Mutating a minibinder against a bacterial SnoaL-like domain-containing protein

Target, the SnoaL-like domain-containing protein: MNTTTRTEMPTPVARYFTGMNALDGDAMAAAFAEDGMVNDIRREFLGRDAIRRWAEEESVAAKVVVTRFVQARAHHGDWIADVEVDGEYDKTGLPDPLVLTFYFSLDGDEVSRLIIIGNRPDEPES

Starting binder: MPRRETEEKMMNFLDNMYEILKDRMSDPEFFKYTFRLLKRSYPDASDEEIKEAMRLFREYLEELNQ

Predicted starting complex, target first:
């Protein structure tokens, strides 16, 4: 099911995904609060500058884009989205399609925290 | 930030994460994983404050499930 049920995608979440699909690390980072955070499985990136570098080095460099929004919902004022992604990363051992869960914690019109979770939470990370 | 407000945010975080992970990992694995995330996400919270939020969340889950 790929329907956003009940609530439109919050502006900062839309900003993040628009930036991701434009391969624009500055735009991705701009969605965050100055002291925002990304947790990419077991790695943390604190502050907008670190998030920009993470976005450039991990997402943009591999040309990662959302190919389909599977489903999303609001919960406790935060946004949880399951998205299919594709890119130029090594696909050996990964599901096809690759579906990731993006958990956005929101503070006003900014993302305060993004946690990215694979379908198998215990998947290895390099 | 007041400790009670931070505790409530940690409880909401746990509830959101449980919604994502309840069908993907066991409860012990869930609490181990989220403890690490809470320490990173709430650097001003002590281990004791995090454990209290987790205890309250366990009670909440028990009330939902009897």
């Amino acid at each position: 099911m790929n329907t956003t049920t009940r609530t439109e995608m919050p502006t900062p979440v839309a900003r993040y995904f628009t930036g991701m699909n434009a391969l624009d690390g500055d735009a991705m980072a701009a969605a965050f609060a100055e002291d925002g955070m990304v947790n990419d499985i077991r790695r943390e990136f604190l502050g907008r500058d670190a998030i920009r570098r993470w976005a450039e080095e991990e997402s943009v460099a591999a040309k990662v884009v959302v190919t389909r929004f599977v489903q999303a919902r609001a919960h406790h004022g935060d946004w949880i989205a399951d998205v299919e992604v594709d890119g130029e990363y090594d696909k050996t051992g990964l599901p096809d399609p690759l579906v990731l869960t993006f958990y956005f914690s929101l503070d006003g019109d900014e993302v305060s925290r993004l946690i990215i979770i694979g379908n198998r939470p215990d998947e290895p990370e390099s | 930030m007041p400790r009670r407000e931070t505790e409530e945010k940690m409880m909401n975080f746990l509830d959101n994460m449980y919604e994502i992970l309840k069908d993907r990992m066991s409860d012990p694995e869930f609490f181990k994983y989220t403890f690490r995330l809470l320490k990173r996400s709430y650097p001003d919270a002590s281990d004791e404050e995090i454990k209290e939020a987790m205890r309250l969340f366990r009670e909440y889950l028990e009330e939902l499930n009897q």

All structures here are computed models of binder with target, and the outcomes are predictions drawn from them, not measurements.

1. Problem: The starting binder is the first baseline. Its Ile20 rests against target Ile80, Thr101, Tyr103 and Ile117, and its Leu37 against target Asn39. What follows from mutating isoleucine 20 to lysine and leucine 37 to tyrosine? Solution: Predicted affinity is much lower, and the baseline stays. The variant cannot be placed reliably on the target. Burying a charge in a largely nonpolar patch is a likely cost, though the tyrosine may contribute.

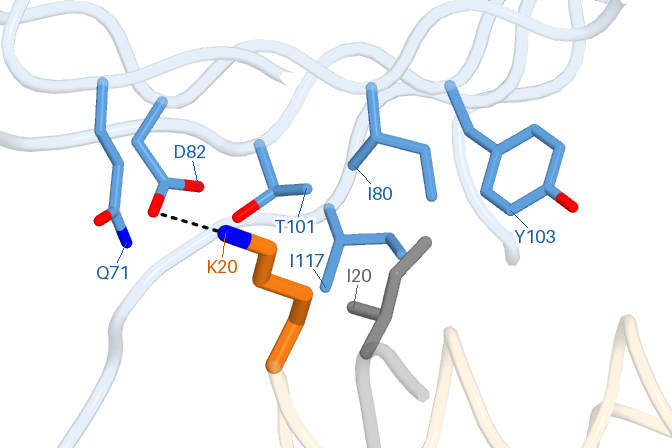
Isoleucine 20 to lysine near target Ile80, Thr101, Tyr103 and Ile117, with the old side chain gray, the new one orange and target residues blue. Only one of the repeated predictions is pictured each time, with dashes for its possible hydrogen bonds; a bond that most other predictions lack is treated as absent in the text.

2. Problem: Binder Phe13 touches target Tyr103, Arg113 and Ile115, while binder Met17 touches Tyr103, Ile115 and Ile117. How do phenylalanine 13 to tyrosine and methionine 17 to glutamine fare? Solution: The variant is expected to be a much weaker binder and is dropped. Its binding geometry is uncertain. Both mutations add polar groups, which probably suit this hydrophobic surface poorly.

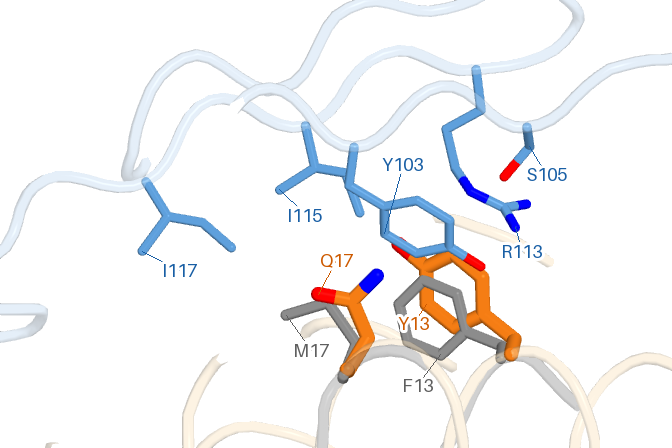
Phenylalanine 13 to tyrosine and methionine 17 to glutamine, overlaid on the baseline pose, with target Tyr103, Arg113, Ile115 and Ile117.

3. Problem: Binder Asn12 lies against target His76, and binder Thr34 has no consistent partner on the target. What do asparagine 12 to isoleucine and threonine 34 to valine do? Solution: Predicted affinity is lower, so neither is kept. No dependable complex emerges. His76 may prefer a polar neighbor, but an effect of the valine on the binder's fold is also possible.

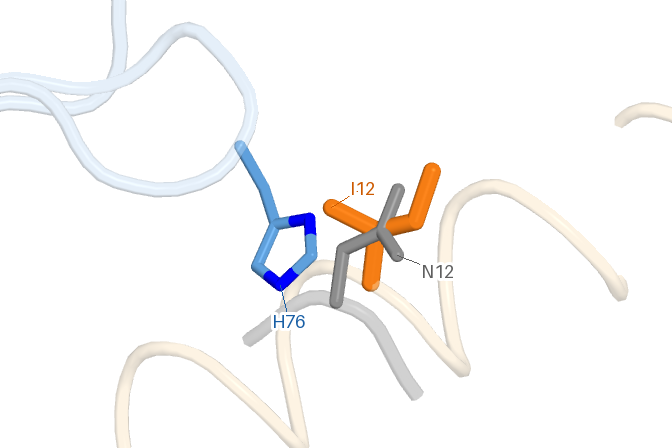
Asparagine 12 to isoleucine beside target His76.

4. Problem: Glu29, in the binder's second helix, makes no lasting target contact. What is the effect of glutamate 29 to glycine? Solution: Predicted affinity is higher, and this variant becomes the baseline. Gly29 makes no lasting contact either, but binder Leu37 now reaches target Ile115. A small shift of the helix might be responsible, although the contacts at position 29 explain nothing.

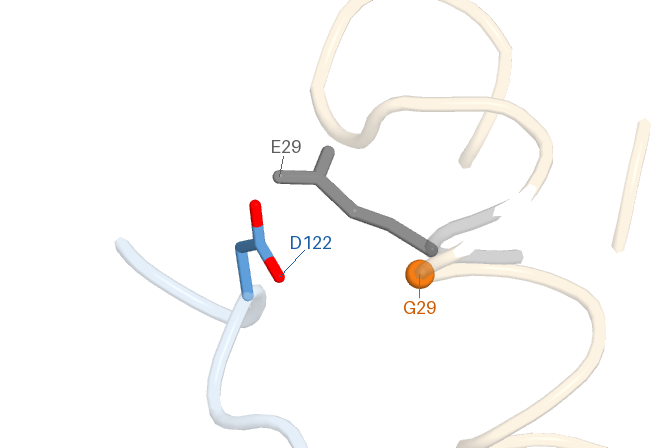
Glutamate 29 to glycine, shown with target Asp122.

5. Problem: Met25, in the loop after the binder's first helix, leans on target Pro121. How does methionine 25 to asparagine compare? Solution: A weaker binder is expected, so methionine stays. Asn25 still touches Pro121, but a shorter, polar side chain is probably a poorer partner for the nonpolar proline ring.

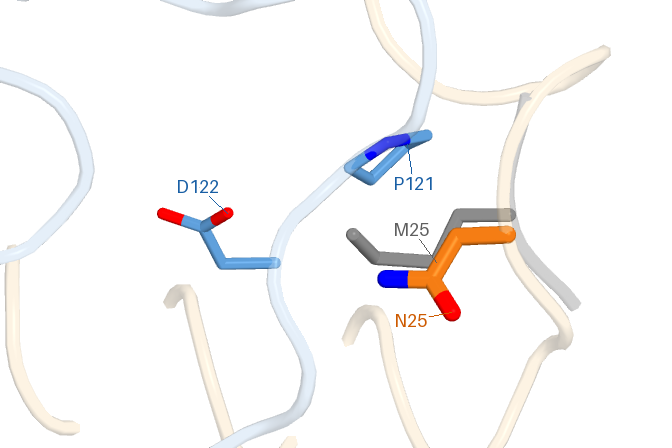
Methionine 25 to asparagine near target Pro121 and Asp122.

6. Problem: Binder Phe13 contacts target Tyr103, Arg113 and Ile115, and binder Asp15 hydrogen-bonds to target His76. What comes of phenylalanine 13 to threonine with aspartate 15 to threonine? Solution: Predicted affinity is lower, and the baseline holds. Thr13 only grazes Tyr103, and Thr15 touches His76 without the bond. Binder Asn16 loses its bond to the target His75 backbone, binder Asn12 switches its bonding to the His76 backbone and target Asp78, and binder Lys9 gains a salt bridge with target Asp107. These gains apparently fail to cover the losses.

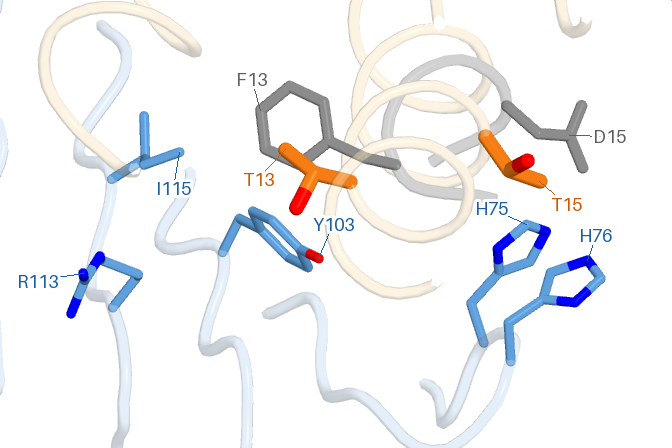
Phenylalanine 13 to threonine and aspartate 15 to threonine, with target His76, Tyr103, Arg113 and Ile115.

7. Problem: Binder Phe13 and Met17 together cover target Tyr103, Ile115 and their neighbors. What happens with phenylalanine 13 to tryptophan and methionine 17 to glycine? Solution: This pair gives much lower predicted affinity and is discarded. The model settles on no trustworthy arrangement. Glycine removes a nonpolar side chain and may loosen the helix, while tryptophan may be too bulky.

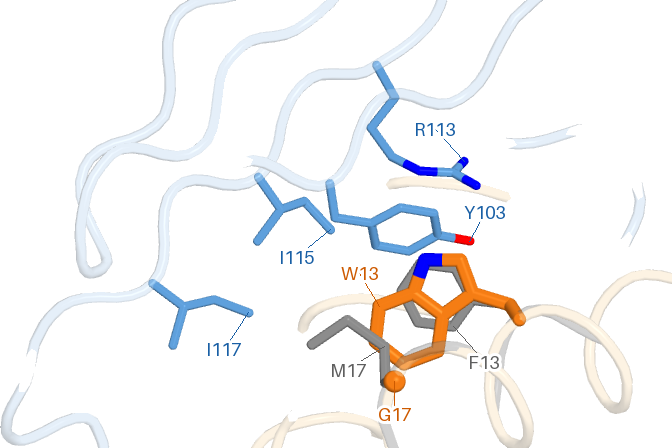
Phenylalanine 13 to tryptophan and methionine 17 to glycine, overlaid on the baseline pose, with target Tyr103, Arg113, Ile115 and Ile117.

8. Problem: Binder loop residue Arg24 hydrogen-bonds to target Thr101 and lies along Pro121. What does arginine 24 to asparagine do? Solution: The variant is expected to be a much weaker binder, so arginine remains. Its contacts cannot be assigned reliably, but asparagine plausibly lacks the reach to tie this loop to the target.

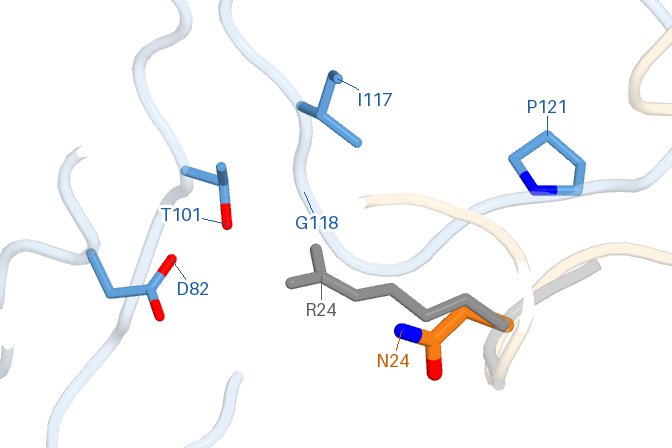
Arginine 24 to asparagine near target Thr101, Gly118 and Pro121.

9. Problem: Binder Glu8 has no regular target contact, while Arg40 in the second helix forms a salt bridge with target Glu44. How do glutamate 8 to glutamine and arginine 40 to threonine fare? Solution: A stronger binder is expected, and both mutations join the baseline. Thr40 hydrogen-bonds to Glu44 and also touches target Met37, while Gln8 stays off the interface. The compact threonine may fit better here, though its effect is not isolated.

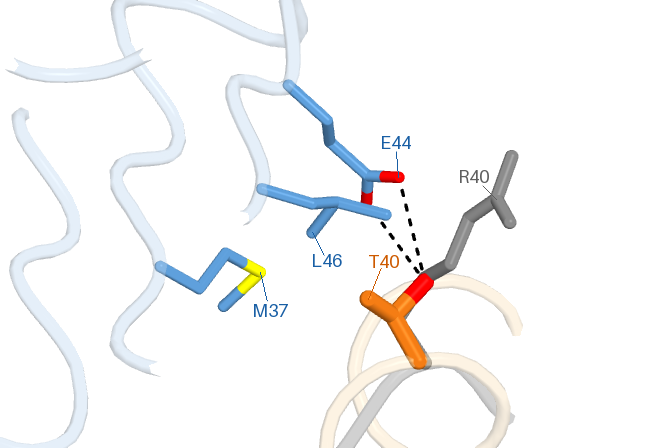
Arginine 40 to threonine near target Met37, Glu44 and Leu46.

10. Problem: Binder Asn12 hydrogen-bonds to target His76, Tyr33 touches target Arg42, and Leu37 touches target Asn39 and Ile115. What results from asparagine 12 to aspartate, tyrosine 33 to arginine and leucine 37 to serine? Solution: Predicted affinity is much lower, and none is retained. Asp12 touches His76 without the bond, Arg33 forms a salt bridge with target Glu125, and Ser37 loses steady contact. The lost bond and packing probably outweigh the new charge pair.

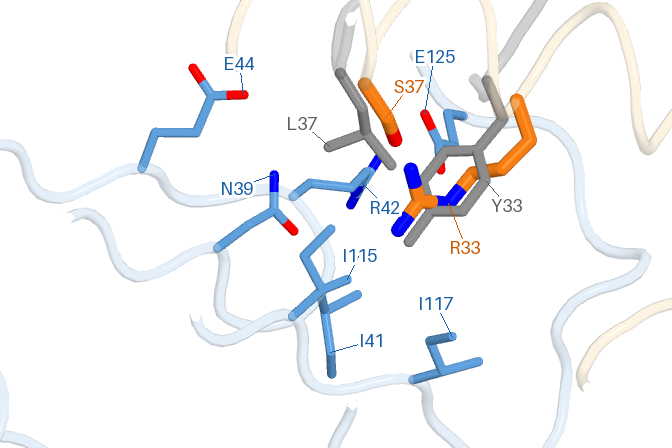
Tyrosine 33 to arginine and leucine 37 to serine, with target Asn39, Arg42, Ile115 and Glu125.

11. Problem: Ser41, in the binder's second helix, sits against target Arg113. What is the effect of serine 41 to glutamate? Solution: The variant is expected to be a far weaker binder, and serine stays. Glu41 forms a salt bridge with Arg113, and binder Leu21 gains contact with target Ile117, so the contacts do not explain the result. Crowding, or the cost of stripping water from the charge, is a possible cause.

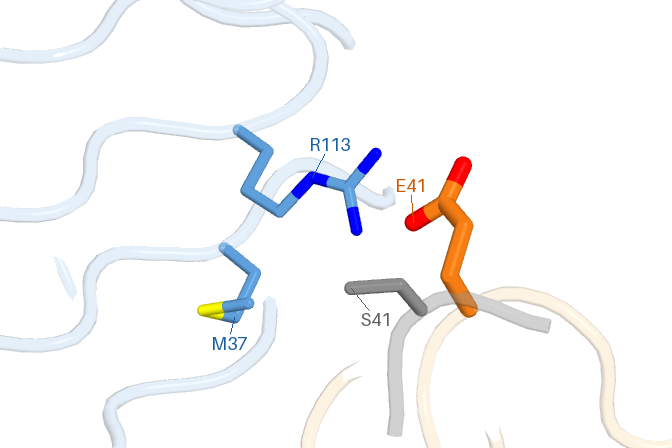
Serine 41 to glutamate near target Met37 and Arg113.

12. Problem: Binder Glu19 forms a salt bridge with target Arg73, while binder Arg3 and Leu64 lie off the interface. What do arginine 3 to lysine, glutamate 19 to leucine and leucine 64 to lysine do? Solution: Predicted affinity is higher, and all three enter the baseline. Leu19 nestles against target Arg73 and His75, and neither lysine makes steady contact. Packing may serve better here than a salt bridge, although the lysines could share the credit.

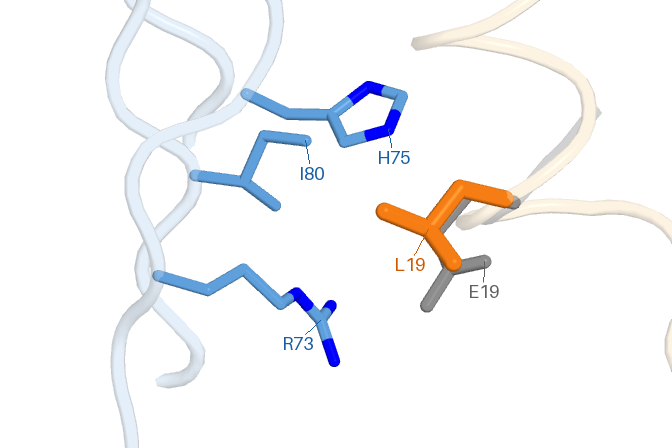
Glutamate 19 to leucine near target Arg73, His75 and Ile80.

13. Problem: Binder Ile20 contacts target Ile80, Thr101, Tyr103 and Ile117, and binder Leu37 contacts target Asn39 and Ile115. What follows from isoleucine 20 to valine and leucine 37 to glutamate? Solution: Much lower predicted affinity leaves the baseline unchanged. Val20 no longer reaches Tyr103 or Ile117. Glu37 gives up Ile115 for a hydrogen bond to Asn39 and a salt bridge with target Arg42. Binder Arg36 bonds to the Arg42 backbone, bringing like charges close, and binder Asn12 loses its bond to target His76. Reduced nonpolar packing is a likely contributor.

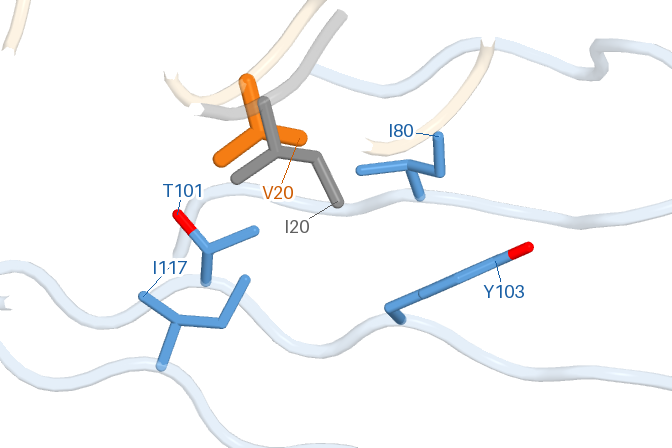
Isoleucine 20 to valine among target Ile80, Thr101, Tyr103 and Ile117.

14. Problem: Asn16, in the binder's first helix, hydrogen-bonds to target His75, Asp78 and Tyr103 and touches His76 and Ile80. How does asparagine 16 to histidine fare? Solution: A much weaker binder is expected, so asparagine is kept. No convincing bound position is found. The larger ring probably cannot reproduce the bonding geometry of the small amide.

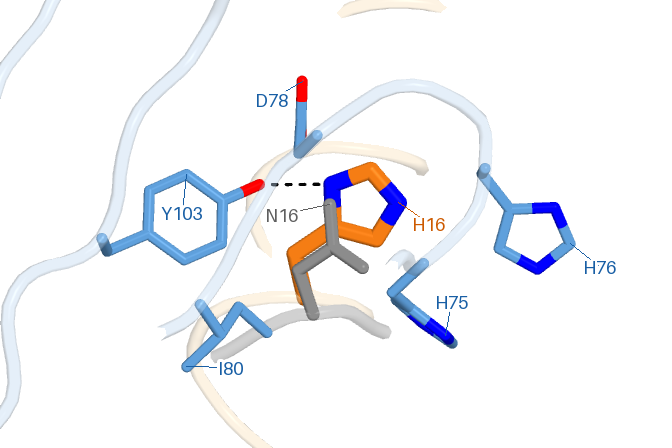
Asparagine 16 to histidine among target His75, His76, Asp78, Ile80 and Tyr103.

15. Problem: Binder Ile20 fills the patch around target Ile80 and Tyr103, Arg36 brushes target Arg42, and Leu37 meets target Asn39 and Ile115. What comes of isoleucine 20 to valine, arginine 36 to serine and leucine 37 to tryptophan? Solution: Predicted affinity is far lower, and the variant is set aside. Its placement is too uncertain to read contacts from. Valine may underfill its site while tryptophan overfills another, but the three effects cannot be separated.

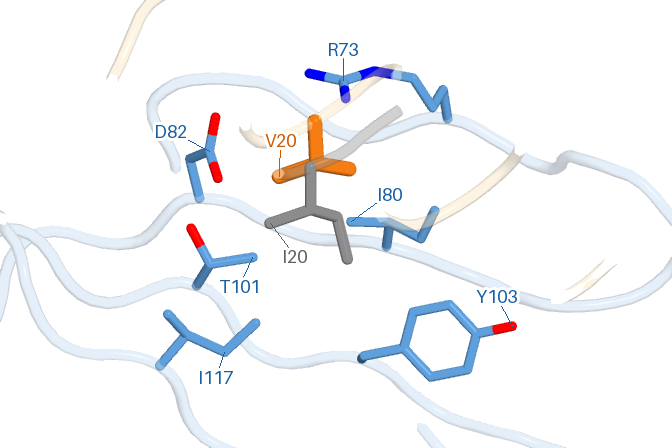
Isoleucine 20 to valine, with target Arg73, Ile80, Thr101, Tyr103 and Ile117.

16. Problem: Binder Asn12 and Asp15 both hydrogen-bond to target His76, and Asp15 also touches target His75. What happens with asparagine 12 to proline and aspartate 15 to tryptophan? Solution: The variant is expected to be a much weaker binder and is not adopted. Pro12 touches His76 without bonding, and Trp15 finds no steady partner. Binder Leu19 also parts from target Arg73 and His75, and binder Leu21 from target Pro121. Proline may distort the first helix, compounding the loss of both bonds.

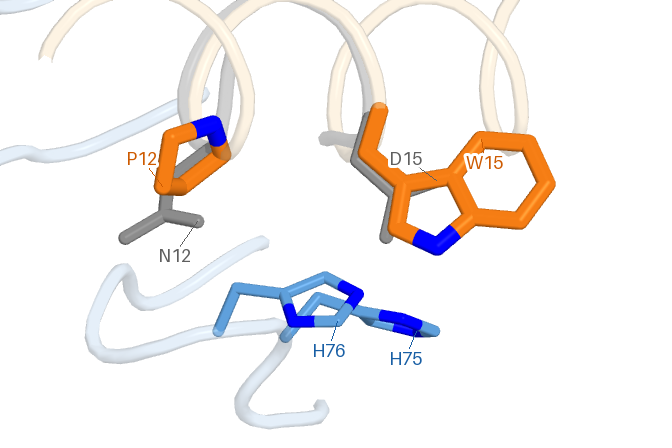
Aspartate 15 to tryptophan and asparagine 12 to proline beside target His75 and His76.

17. Problem: In this baseline, binder Arg24 bonds to the backbone of target Gly118 and touches Pro121. Binder Arg36 skims target Arg42, and Thr40 touches target Met37 and bonds to Glu44. What do arginine 24 to leucine, arginine 36 to proline and threonine 40 to leucine do? Solution: Predicted affinity is much lower, so the baseline stands. Leu24 keeps Pro121 and Leu40 adds target Leu46, but both hydrogen bonds vanish. Pro36 makes no lasting contact, and packing elsewhere is reshuffled. The missing bonds and a proline within the second helix are all plausible causes.

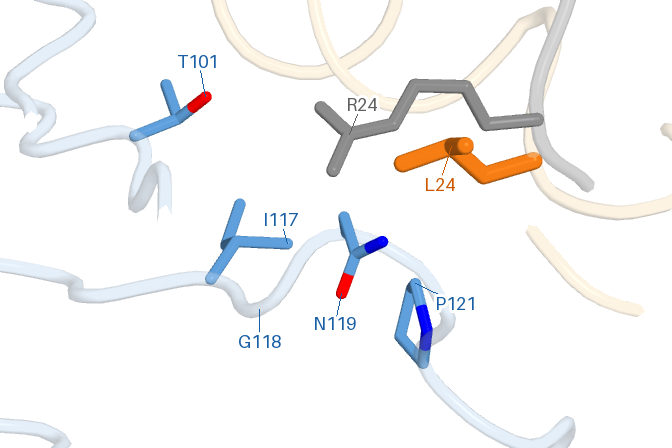
Arginine 24 to leucine near target Thr101, Gly118 and Pro121.

18. Problem: Binder Ile20 is surrounded by target Ile80, Thr101, Tyr103 and Ile117. What is the effect of isoleucine 20 to methionine? Solution: A far weaker binder is expected, and isoleucine stays. The complex cannot be modelled with confidence. Since methionine is also nonpolar, the site seems to depend on isoleucine's size and branched shape, which fits the lysine and valine variants too.

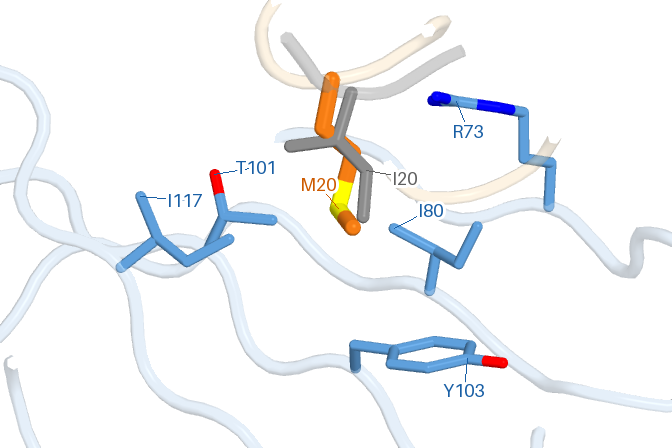
Isoleucine 20 to methionine among target Ile80, Thr101, Tyr103 and Ile117.

19. Problem: Binder Asn16 bonds to target His75, Asp78 and Tyr103, Leu19 touches target Arg73 and His75, and Leu37 touches target Asn39 and Ile115. How do asparagine 16 to glutamine, leucine 19 to arginine and leucine 37 to phenylalanine fare? Solution: Predicted affinity is much lower, and none is carried forward. No reliable binding mode appears. Glutamine may overshoot its partners, arginine may repel Arg73, and phenylalanine may crowd its site.

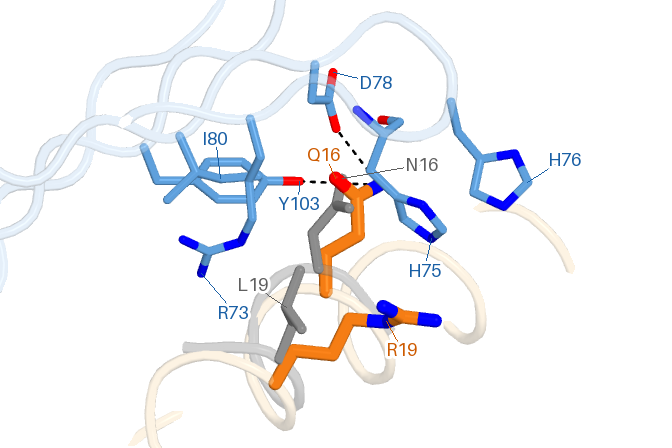
Asparagine 16 to glutamine and leucine 19 to arginine, with target Arg73, His75, Asp78 and Tyr103.

The best design overall is variant 12: MPKRETEQKMMNFLDNMYLILKDRMSDPGFFKYTFRLLKTSYPDASDEEIKEAMRLFREYLEEKNQ

It carries arginine 3 to lysine, glutamate 8 to glutamine, glutamate 19 to leucine, glutamate 29 to glycine, arginine 40 to threonine and leucine 64 to lysine. Its predicted affinity is much higher than the starting binder's, and its interface is modelled with confidence.

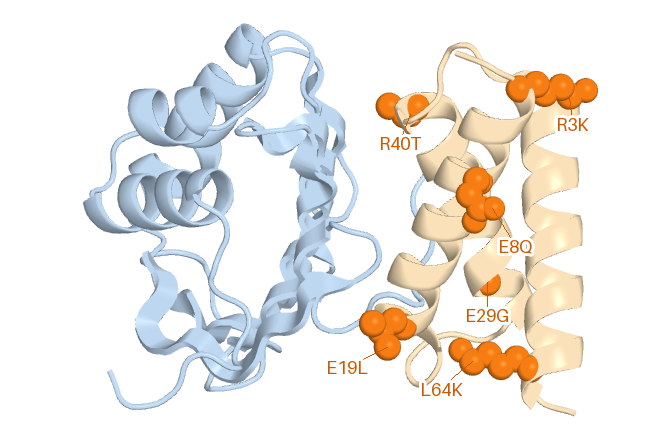
The whole final complex, with the target pale blue, the binder pale orange and side chains that differ from the start as orange spheres.

Against this target, the predictions favor a first helix that lays nonpolar side chains across the strand residues Ile80, Thr101, Tyr103, Ile115 and Ile117. Binder Phe13, Met17 and Ile20 do this, and at position 20 even methionine is a poor substitute. Beside them, the predictions favor a small amide, binder Asn16, bonding to target His75, Asp78 and Tyr103. Binder Asn12 and Asp15 supply polar partners for target His76, and binder Leu19 covers target Arg73 and His75.

In the binder's loop, the long Arg24 and Met25 are preferred to asparagine near target Pro121. In its second helix, the favored set is Gly29, a medium-sized nonpolar Leu37 against target Asn39 and Ile115, a compact Thr40 at target Met37 and Glu44, and a small Ser41 at target Arg113. The evidence is clearest at binder positions 16, 20, 24, 25, 29 and 41, where single mutations isolate the effect. The predictions disfavor variants that put polar or ill-fitting side chains on the nonpolar patch or prolines in the helices, and they give no reason to value a new salt bridge above a close fit.